# Minibinder variants against pyridoxamine 5'-phosphate oxidase

The target is pyridoxamine 5'-phosphate oxidase from Desulfarculaceae.

Target sequence: MSQNEIKEQIAQYLGSHPFINLATVTAQGAPQAHTVAFAAQGATVYFGTRQDTRKAANMLANPQVAYVVDQDQYAAFTEITGVQMEGVAGQVTDAQEIARANALYAAKFGESATITPSEQHIVFKIGPVRAYFLDYSKGFGHKDLVEY

Starting binder: SFGILALILKIGLDEGEDPAVRAFLYAYFRWKRAKEKVKKAKKDKDGKNPKKLKKLKKKLKKAEKEYKKAKEAAKKRVKEFKEEEKKKKKKKQ

In silico complex, binder last:
Amino acid sequence: MSQNEIKEQIAQYLGSHPFINLATVTAQGAPQAHTVAFAAQGATVYFGTRQDTRKAANMLANPQVAYVVDQDQYAAFTEITGVQMEGVAGQVTDAQEIARANALYAAKFGESATITPSEQHIVFKIGPVRAYFLDYSKGFGHKDLVEY
Amino acid sequence: SFGILALILKIGLDEGEDPAVRAFLYAYFRWKRAKEKVKKAKKDKDGKNPKKLKKLKKKLKKAEKEYKKAKEAAKKRVKEFKEEEKKKKKKKQ
């Protein structure tokens, strides 16, 4: 498959699953893990979180992140799929991009689901760098690598 | 409904991972994916295979049943959350 075909599979996978399992890094280089609901445009991820969380502090101090979207059920080992991603996190402050992120949230979760920034909440974007698409229907342990 | 889903997302975002909210969202998206598979199967040449379509419809019916069960558990959690918030407001007096 081409890079673009695999990227489209990843985008569809992100749109059909509710959570990323997100790894962030403290200022001292220690890893921490979180579960975050998200929306996406293509492979660009958006989510909101409280400003006073460890994940918010970590991403503001060190924007390098990794994240996984796994299949939550499968009937056979040959049905395993998943996405493993590496990316760069950044705060979203542009009004048009906030509006786009909210439109993505509403499309995925319903019209009353919003991620509006406030004194207590930050909107983050994760730009993808590299992804692995796992598809065991193509062979045990099969991964497709894409670069962004 | 959209209103219930939005409230469940708010609970999950504000309180980290809540098991009932997590289970509901997984079941909701499993149900949505099963619906999309049936829809695509009806449009494709493979979707006009009666055996494949019947199998996908059976999976959809199962996913819908699981979604309804998870939704009821999530409604109970939402009610508990609202009662917890009322108690917090009383203690601040």
């Amino acid at each position: 498959m081409s890079q673009n075909e695999i990227k489209e599979q990843i985008a569809q996978y992100l749109g059909s699953h509710p959570f990323i399992n997100l790894a962030t890094v403290t200022a001292q280089g220690a890893p921490q893990a979180h579960t975050v609901a998200f929306a996406a445009q293509g492979a660009t991820v958006y989510f909101g979180t409280r400003q006073d969380t460890r994940k918010a502090a970590n991403m503001l101090a060190n924007p390098q992140v990794a994240y996984v979207v796994d299949q939550d059920q499968y009937a056979a080992f040959t049905e395993i799929t998943g996405v493993q991603m590496e990316g760069v996190a950044g705060q979203v402050t542009d009004a048009q991009e906030i509006a786009r992120a909210n439109a993505l949230y509403a499309a995925k979760f319903g019209e009353s689901a919003t991620i509006t920034p406030s004194e207590q909440h930050i909107v983050f974007k994760i730009g993808p760098v590299r992804a692995y698409f796992l598809d065991y229907s193509k062979g045990f342990g099969h991964k497709d690598l894409v670069e962004y | 409904s959209f209103g219930i889903l939005a409230l469940i997302l708010k609970i999950g975002l504000d309180e980290g991972e809540d098991p009932a909210v997590r289970a509901f969202l997984y079941a909701y998206f499993r149900w949505k994916r099963a619906k999309e598979k049936v829809k695509k199967a009806k449009k494709d040449k493979d979707g006009k295979n009666p055996k494949k379509l019947k199998k996908l419809k059976k999976k959809l019916k199962k996913a819908e049943k699981e979604y309804k069960k998870a939704k009821e558990a999530a409604k109970k959690r939402v009610k508990e959350f609202k009662e917890e918030e009322k108690k917090k407001k009383k203690k601040k007096q």

All structures and binding effects here are computed rather than measured, and may be mistaken.

## 1. L13V

L13V has no appreciable predicted effect. The binder's Leu13, in a loop, only grazes target Gly48, and the shorter valine makes no lasting contact, so there appears to be little to lose. The starting design remains the incumbent.

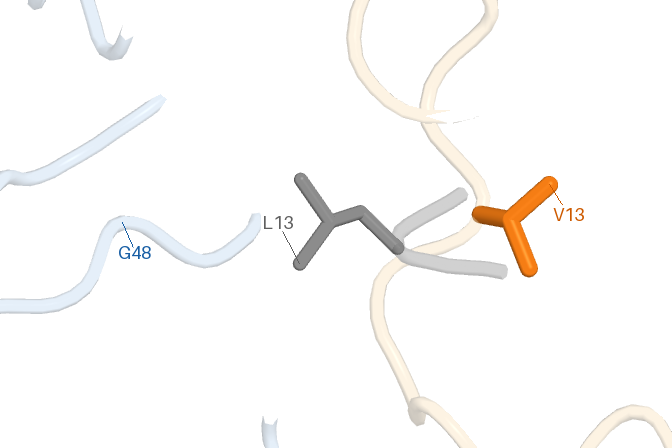
L13V near target Gly48, with the old side chain in gray, the new one in orange and target residues in blue. Throughout, dashed lines are the polar contacts of just the one model drawn; a bond that most other predictions lack is treated as absent in the text.

## 2. R30K and R33T

With R30K and R33T, the variant is expected to be a much weaker binder and is dropped. In the incumbent, both arginines of helix 2 form salt bridges with target Asp72. Arg30 also rests against target Gln73, while Arg33 lies along target Ser16 and His17 and hydrogen-bonds to the Ser16 backbone. Neither replacement holds a contact. Losing this polar cluster probably explains the decline, though the pair cannot show which mutation matters more.

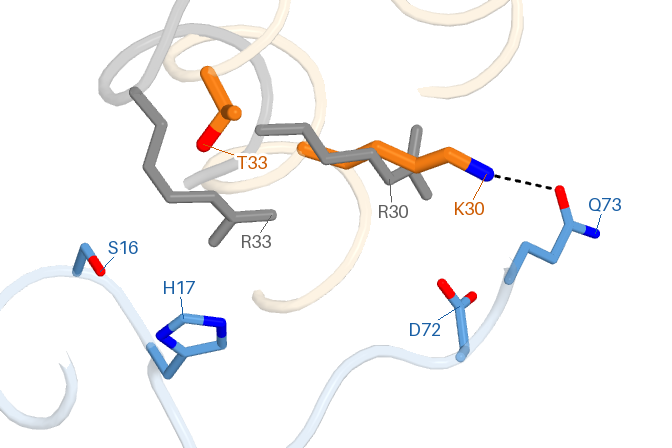
R30K and R33T with target Ser16, His17, Asp72 and Gln73.

## 3. E15P and Y26L

Together, E15P and Y26L are expected to help, and the variant becomes the incumbent. The binder's Glu15 has no stable partner, whereas proline sits against Ala37 on a target strand and may stiffen its own loop. In helix 2, Leu26 keeps the tyrosine's contacts with target Phe19 and Asp72 but gives up Pro18. The new nonpolar contact is a plausible source of the gain, but neither mutation is tested alone.

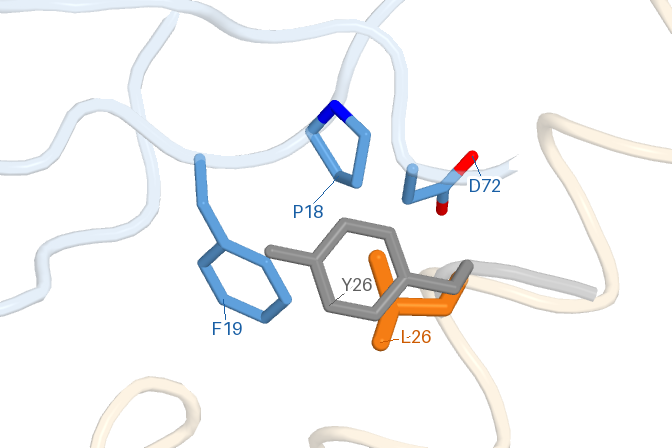
Y26L with target Pro18, Phe19 and Asp72.

## 4. S1G and K59I

The modelled interaction is essentially unchanged by S1G and K59I, which are not kept. The binder's terminal Ser1 only brushes target Ser112, and glycine loses that touch. Position 59, in binder helix 3, engages the target as neither lysine nor isoleucine.

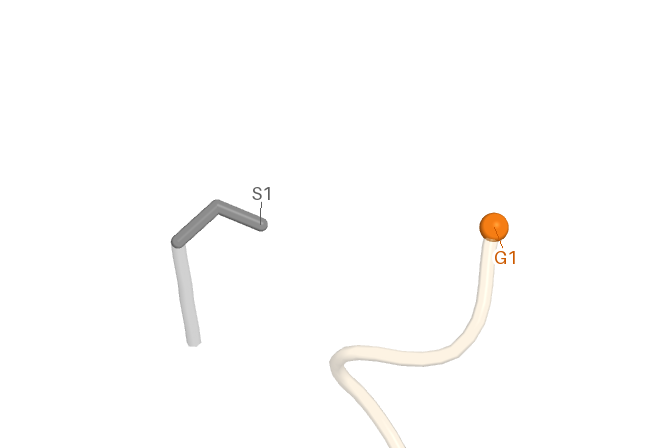
S1G, with the old binder laid onto the new pose and no target residue close enough to draw.

## 5. Y28H and R33I

The predicted effect of Y28H with R33I is negative, so the incumbent stands. The binder's His28 loses the tyrosine's faint contact with target Lys108. Ile33 cannot donate the arginine's hydrogen bond or pair with target Asp72, and it only skims target Ser16. A new salt bridge from binder Glu17 to target Lys55 does not compensate. Position 33 loses more and is the likelier cause, although it is not isolated.

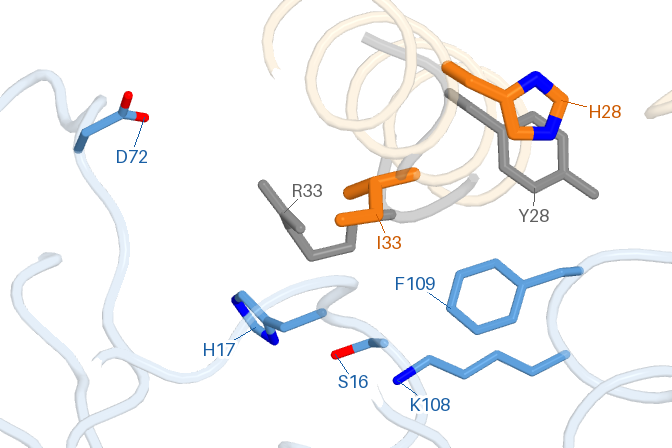
Y28H and R33I with target Ser16, His17, Asp72, Lys108 and Phe109.

## 6. R22Y and L25M

R22Y with L25M is expected neither to help nor to hurt, and is not adopted. In binder helix 2, Tyr22 meets target Phe19 and Thr35 as the arginine does. Leu25 touches target Pro18, Phe19 and Phe109, while methionine keeps only Phe19 and adds Ala37. The binder shifts, gaining hydrogen bonds from its Gly12 backbone to target Arg50 and from its Asp14 to target Thr49. These gains may offset the contacts lost here and at binder Arg30.

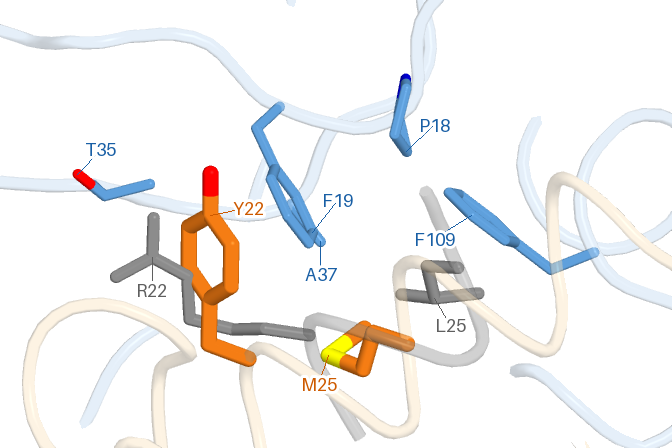
R22Y and L25M with target Pro18, Phe19, Thr35, Ala37 and Phe109.

## 7. P15A and R30S

Under P15A and R30S the modelled interaction gets weaker, and both are discarded. The binder's Pro15 fits against target Ala37, but alanine only grazes Ala37 and Phe19. Ser30 keeps none of the arginine's contacts with target Asp72 and Gln73, and binder Arg33 loses its salt bridge too. Either mutation, or both, could be responsible.

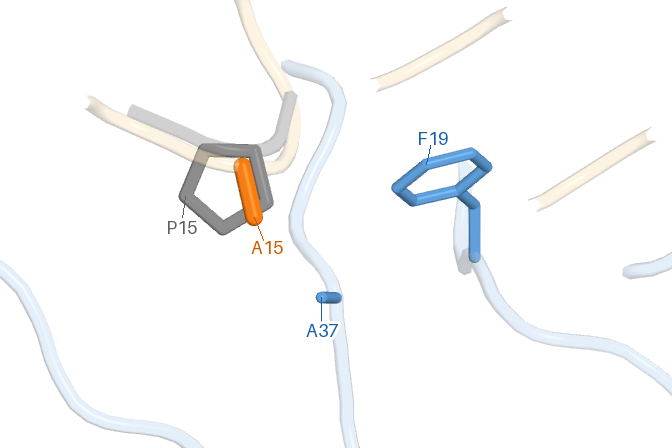
P15A with target Phe19 and Ala37.

## 8. Y28W

Y28W yields what is expected to be a stronger binder, and it becomes the incumbent. Tyrosine at this helix 2 position scarcely reaches target Lys108, whereas tryptophan settles against Phe109 on the same target helix. The larger ring probably turns a marginal contact into useful aromatic packing.

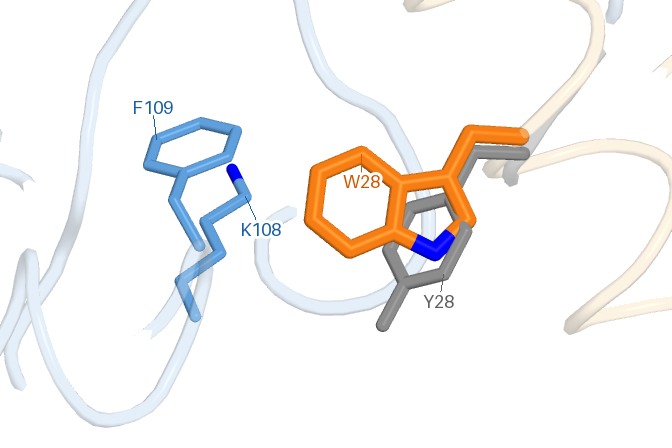
Y28W with target Lys108 and Phe109.

## 9. L25I and K35Q

Combining L25I and K35Q is expected to hurt, and the incumbent is retained. Binder position 35 has no steady partner before or after. Ile25 still meets target Pro18 and Phe19 but loses Phe109, and binder Phe2, Arg30 and Arg33 also shed contacts. Isoleucine branches closer to the backbone than leucine and may fit this nonpolar patch poorly, though an indirect effect of K35Q cannot be excluded.

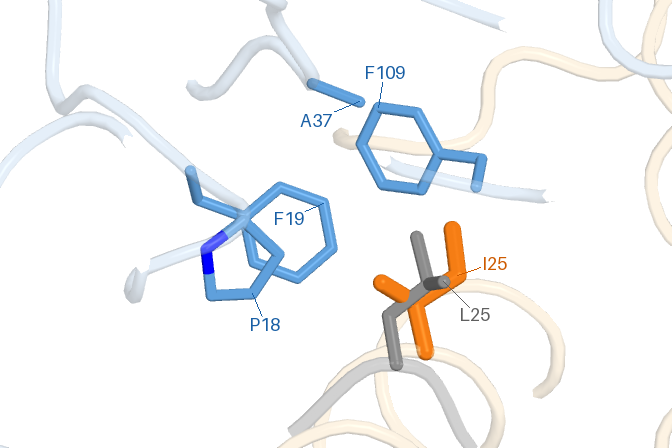
L25I with target Pro18, Phe19, Ala37 and Phe109.

## 10. L25P

For L25P the predicted effect is strongly negative, and the variant is rejected. Proline keeps target Pro18 and Phe19 but misses Phe109. It also lacks the backbone NH that a helix needs, so it probably distorts binder helix 2. Consistent with this, binder Lys32 loses its hydrogen bond to the backbone of target Lys108, and binder Arg33 no longer rests on target Ser16.

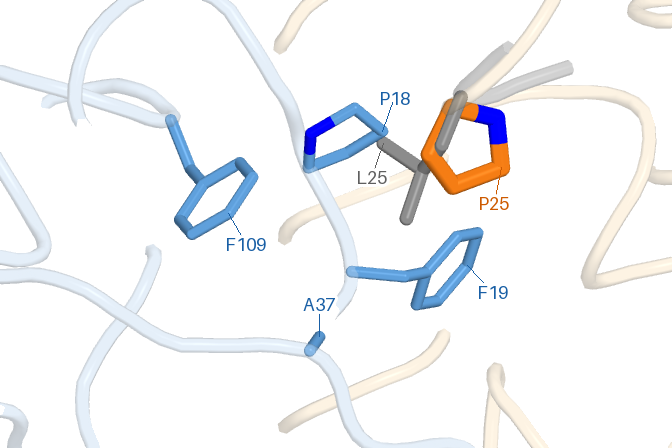
L25P with target Pro18, Phe19, Ala37 and Phe109.

## 11. S1G

On its own, S1G leaves predicted binding about where it is. Neither serine nor glycine at the binder's N terminus holds a target contact in this background, and the incumbent stays.

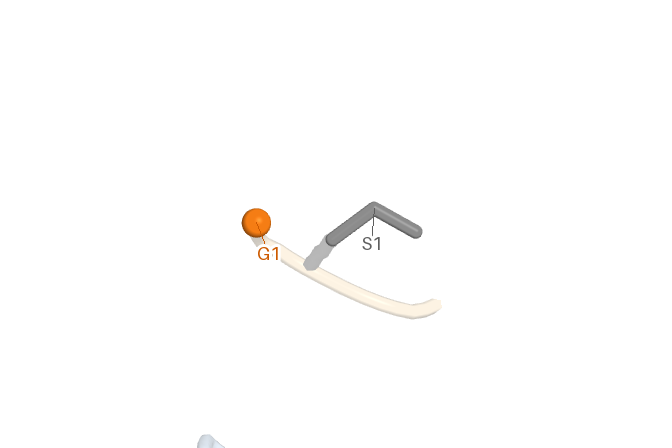
S1G, with no target residue close enough to draw.

## 12. L5M and D14E

The modelled interaction gets stronger with L5M and D14E, making this variant the incumbent. In binder helix 1, Met5 lies against target Phe109 as leucine does. In the loop, Asp14 only just reaches target Lys55, but glutamate forms a salt bridge with it and hydrogen-bonds to target Thr49 and the Arg50 backbone. Binder Glu17 also pairs with Lys55. Glutamate's extra methylene plausibly brings the carboxylate within range, although the two mutations are not separated.

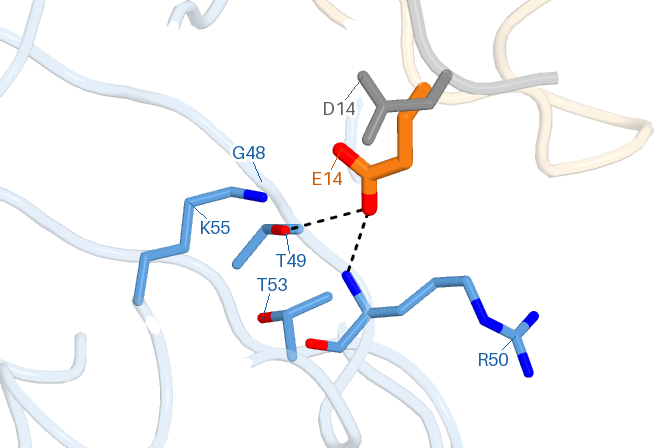
D14E with target Gly48, Thr49, Arg50, Thr53 and Lys55.

## 13. G16S

G16S is expected to hurt badly and is not carried forward. The binder's Gly16 lightly touches target Phe19 and Thr35, while serine contacts target His34 and makes a backbone-to-backbone hydrogen bond with Thr35. However, binder Pro15 moves from target Ala37 to Phe19 and Thr35, binder Glu17 loses its salt bridge, and binder Leu25 leaves target Pro18. This exchange does not readily explain so large a drop. Glycine may permit a loop shape that serine disfavors.

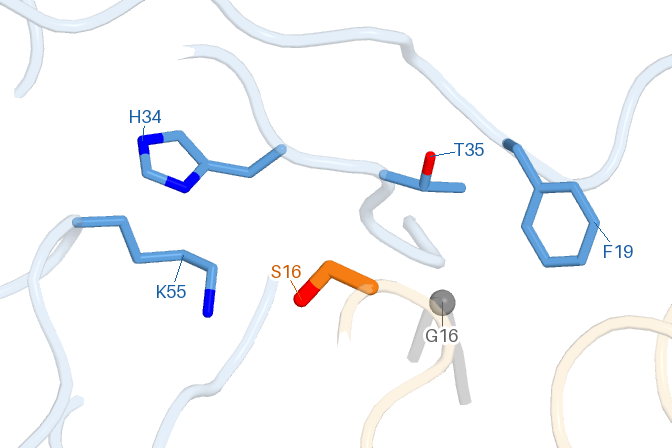
G16S with target Phe19, His34, Thr35 and Lys55.

## 14. R30K

R30K alone makes no clear difference to the modelled interaction, so the incumbent holds. Lysine hydrogen-bonds to target Gln73, while the salt bridges from binder positions 30 and 33 to target Asp72 both disappear. Those bridges therefore seem dispensable here. This points to R33T as the more damaging mutation in variant 2, though the background differs.

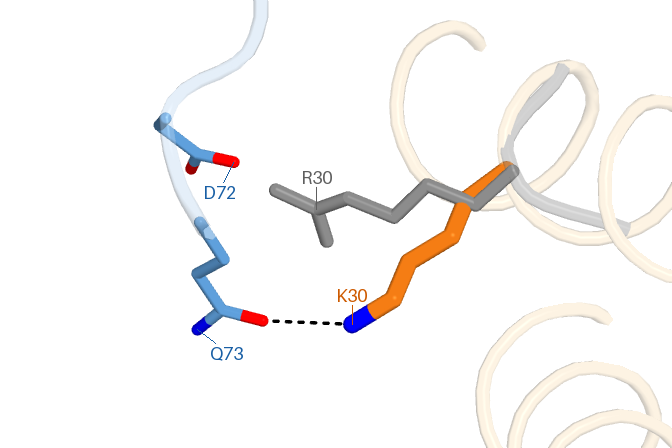
R30K with target Asp72 and Gln73.

## 15. L25A

The L25A variant is expected to be a weaker binder and is set aside. Alanine at this binder position keeps target Pro18 and Phe19 but falls short of Phe109. Because alanine suits helices, lost nonpolar packing is the likely cause, and helix distortion may explain proline's heavier penalty.

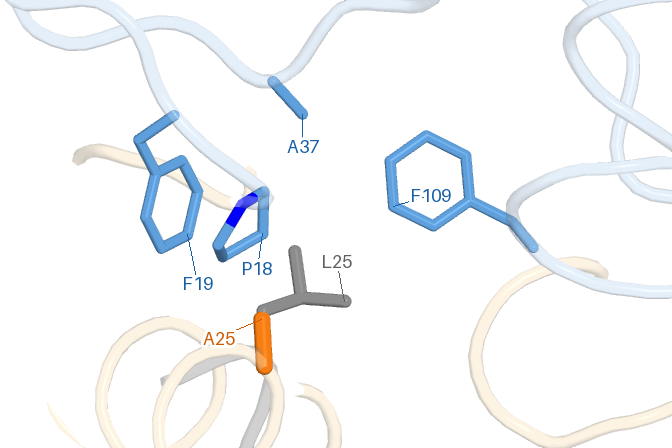
L25A with target Pro18, Phe19, Ala37 and Phe109.

## Final design and target preferences

The best design is variant 12, which carries L5M, D14E, E15P, Y26L and Y28W. It is expected to be a much stronger binder than the starting design, and its interface is predicted with confidence.

Final binder: SFGIMALILKIGLEPGEDPAVRAFLLAWFRWKRAKEKVKKAKKDKDGKNPKKLKKLKKKLKKAEKEYKKAKEAAKKRVKEFKEEEKKKKKKKQ

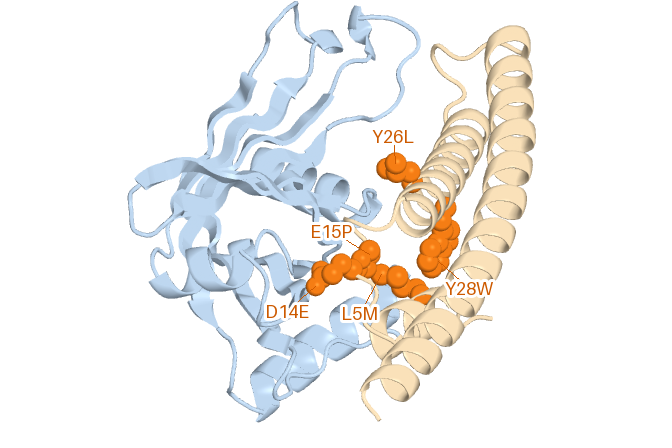
The final complex, with the target in pale blue, the binder in pale orange and side chains that differ from the start as orange spheres.

The predictions favor nonpolar coverage of target Pro18, Phe19 and Phe109, supplied by binder Met5, Leu25, Leu26, Trp28 and Phe29. Position 28 does better with tryptophan than tyrosine. Position 25 favors leucine, which spans all three target residues. Every replacement loses Phe109, and only methionine breaks even, alongside R22Y and in a shifted pose.

In the binder loop, the favored arrangement is glutamate at 14 facing target Thr49, Arg50 and Lys55, proline at 15 against target Ala37, and glycine at 16. The evidence for the first two comes from paired mutations.

At the polar edge, the predictions favor keeping binder Arg33, probably for its hold on target Ser16 and His17. Position 30 accepts arginine or lysine, while positions 1, 13 and 59 appear to matter little. The changes to avoid are proline or alanine at 25, serine at 16 and, less certainly, isoleucine at 25 and short, uncharged side chains at 33.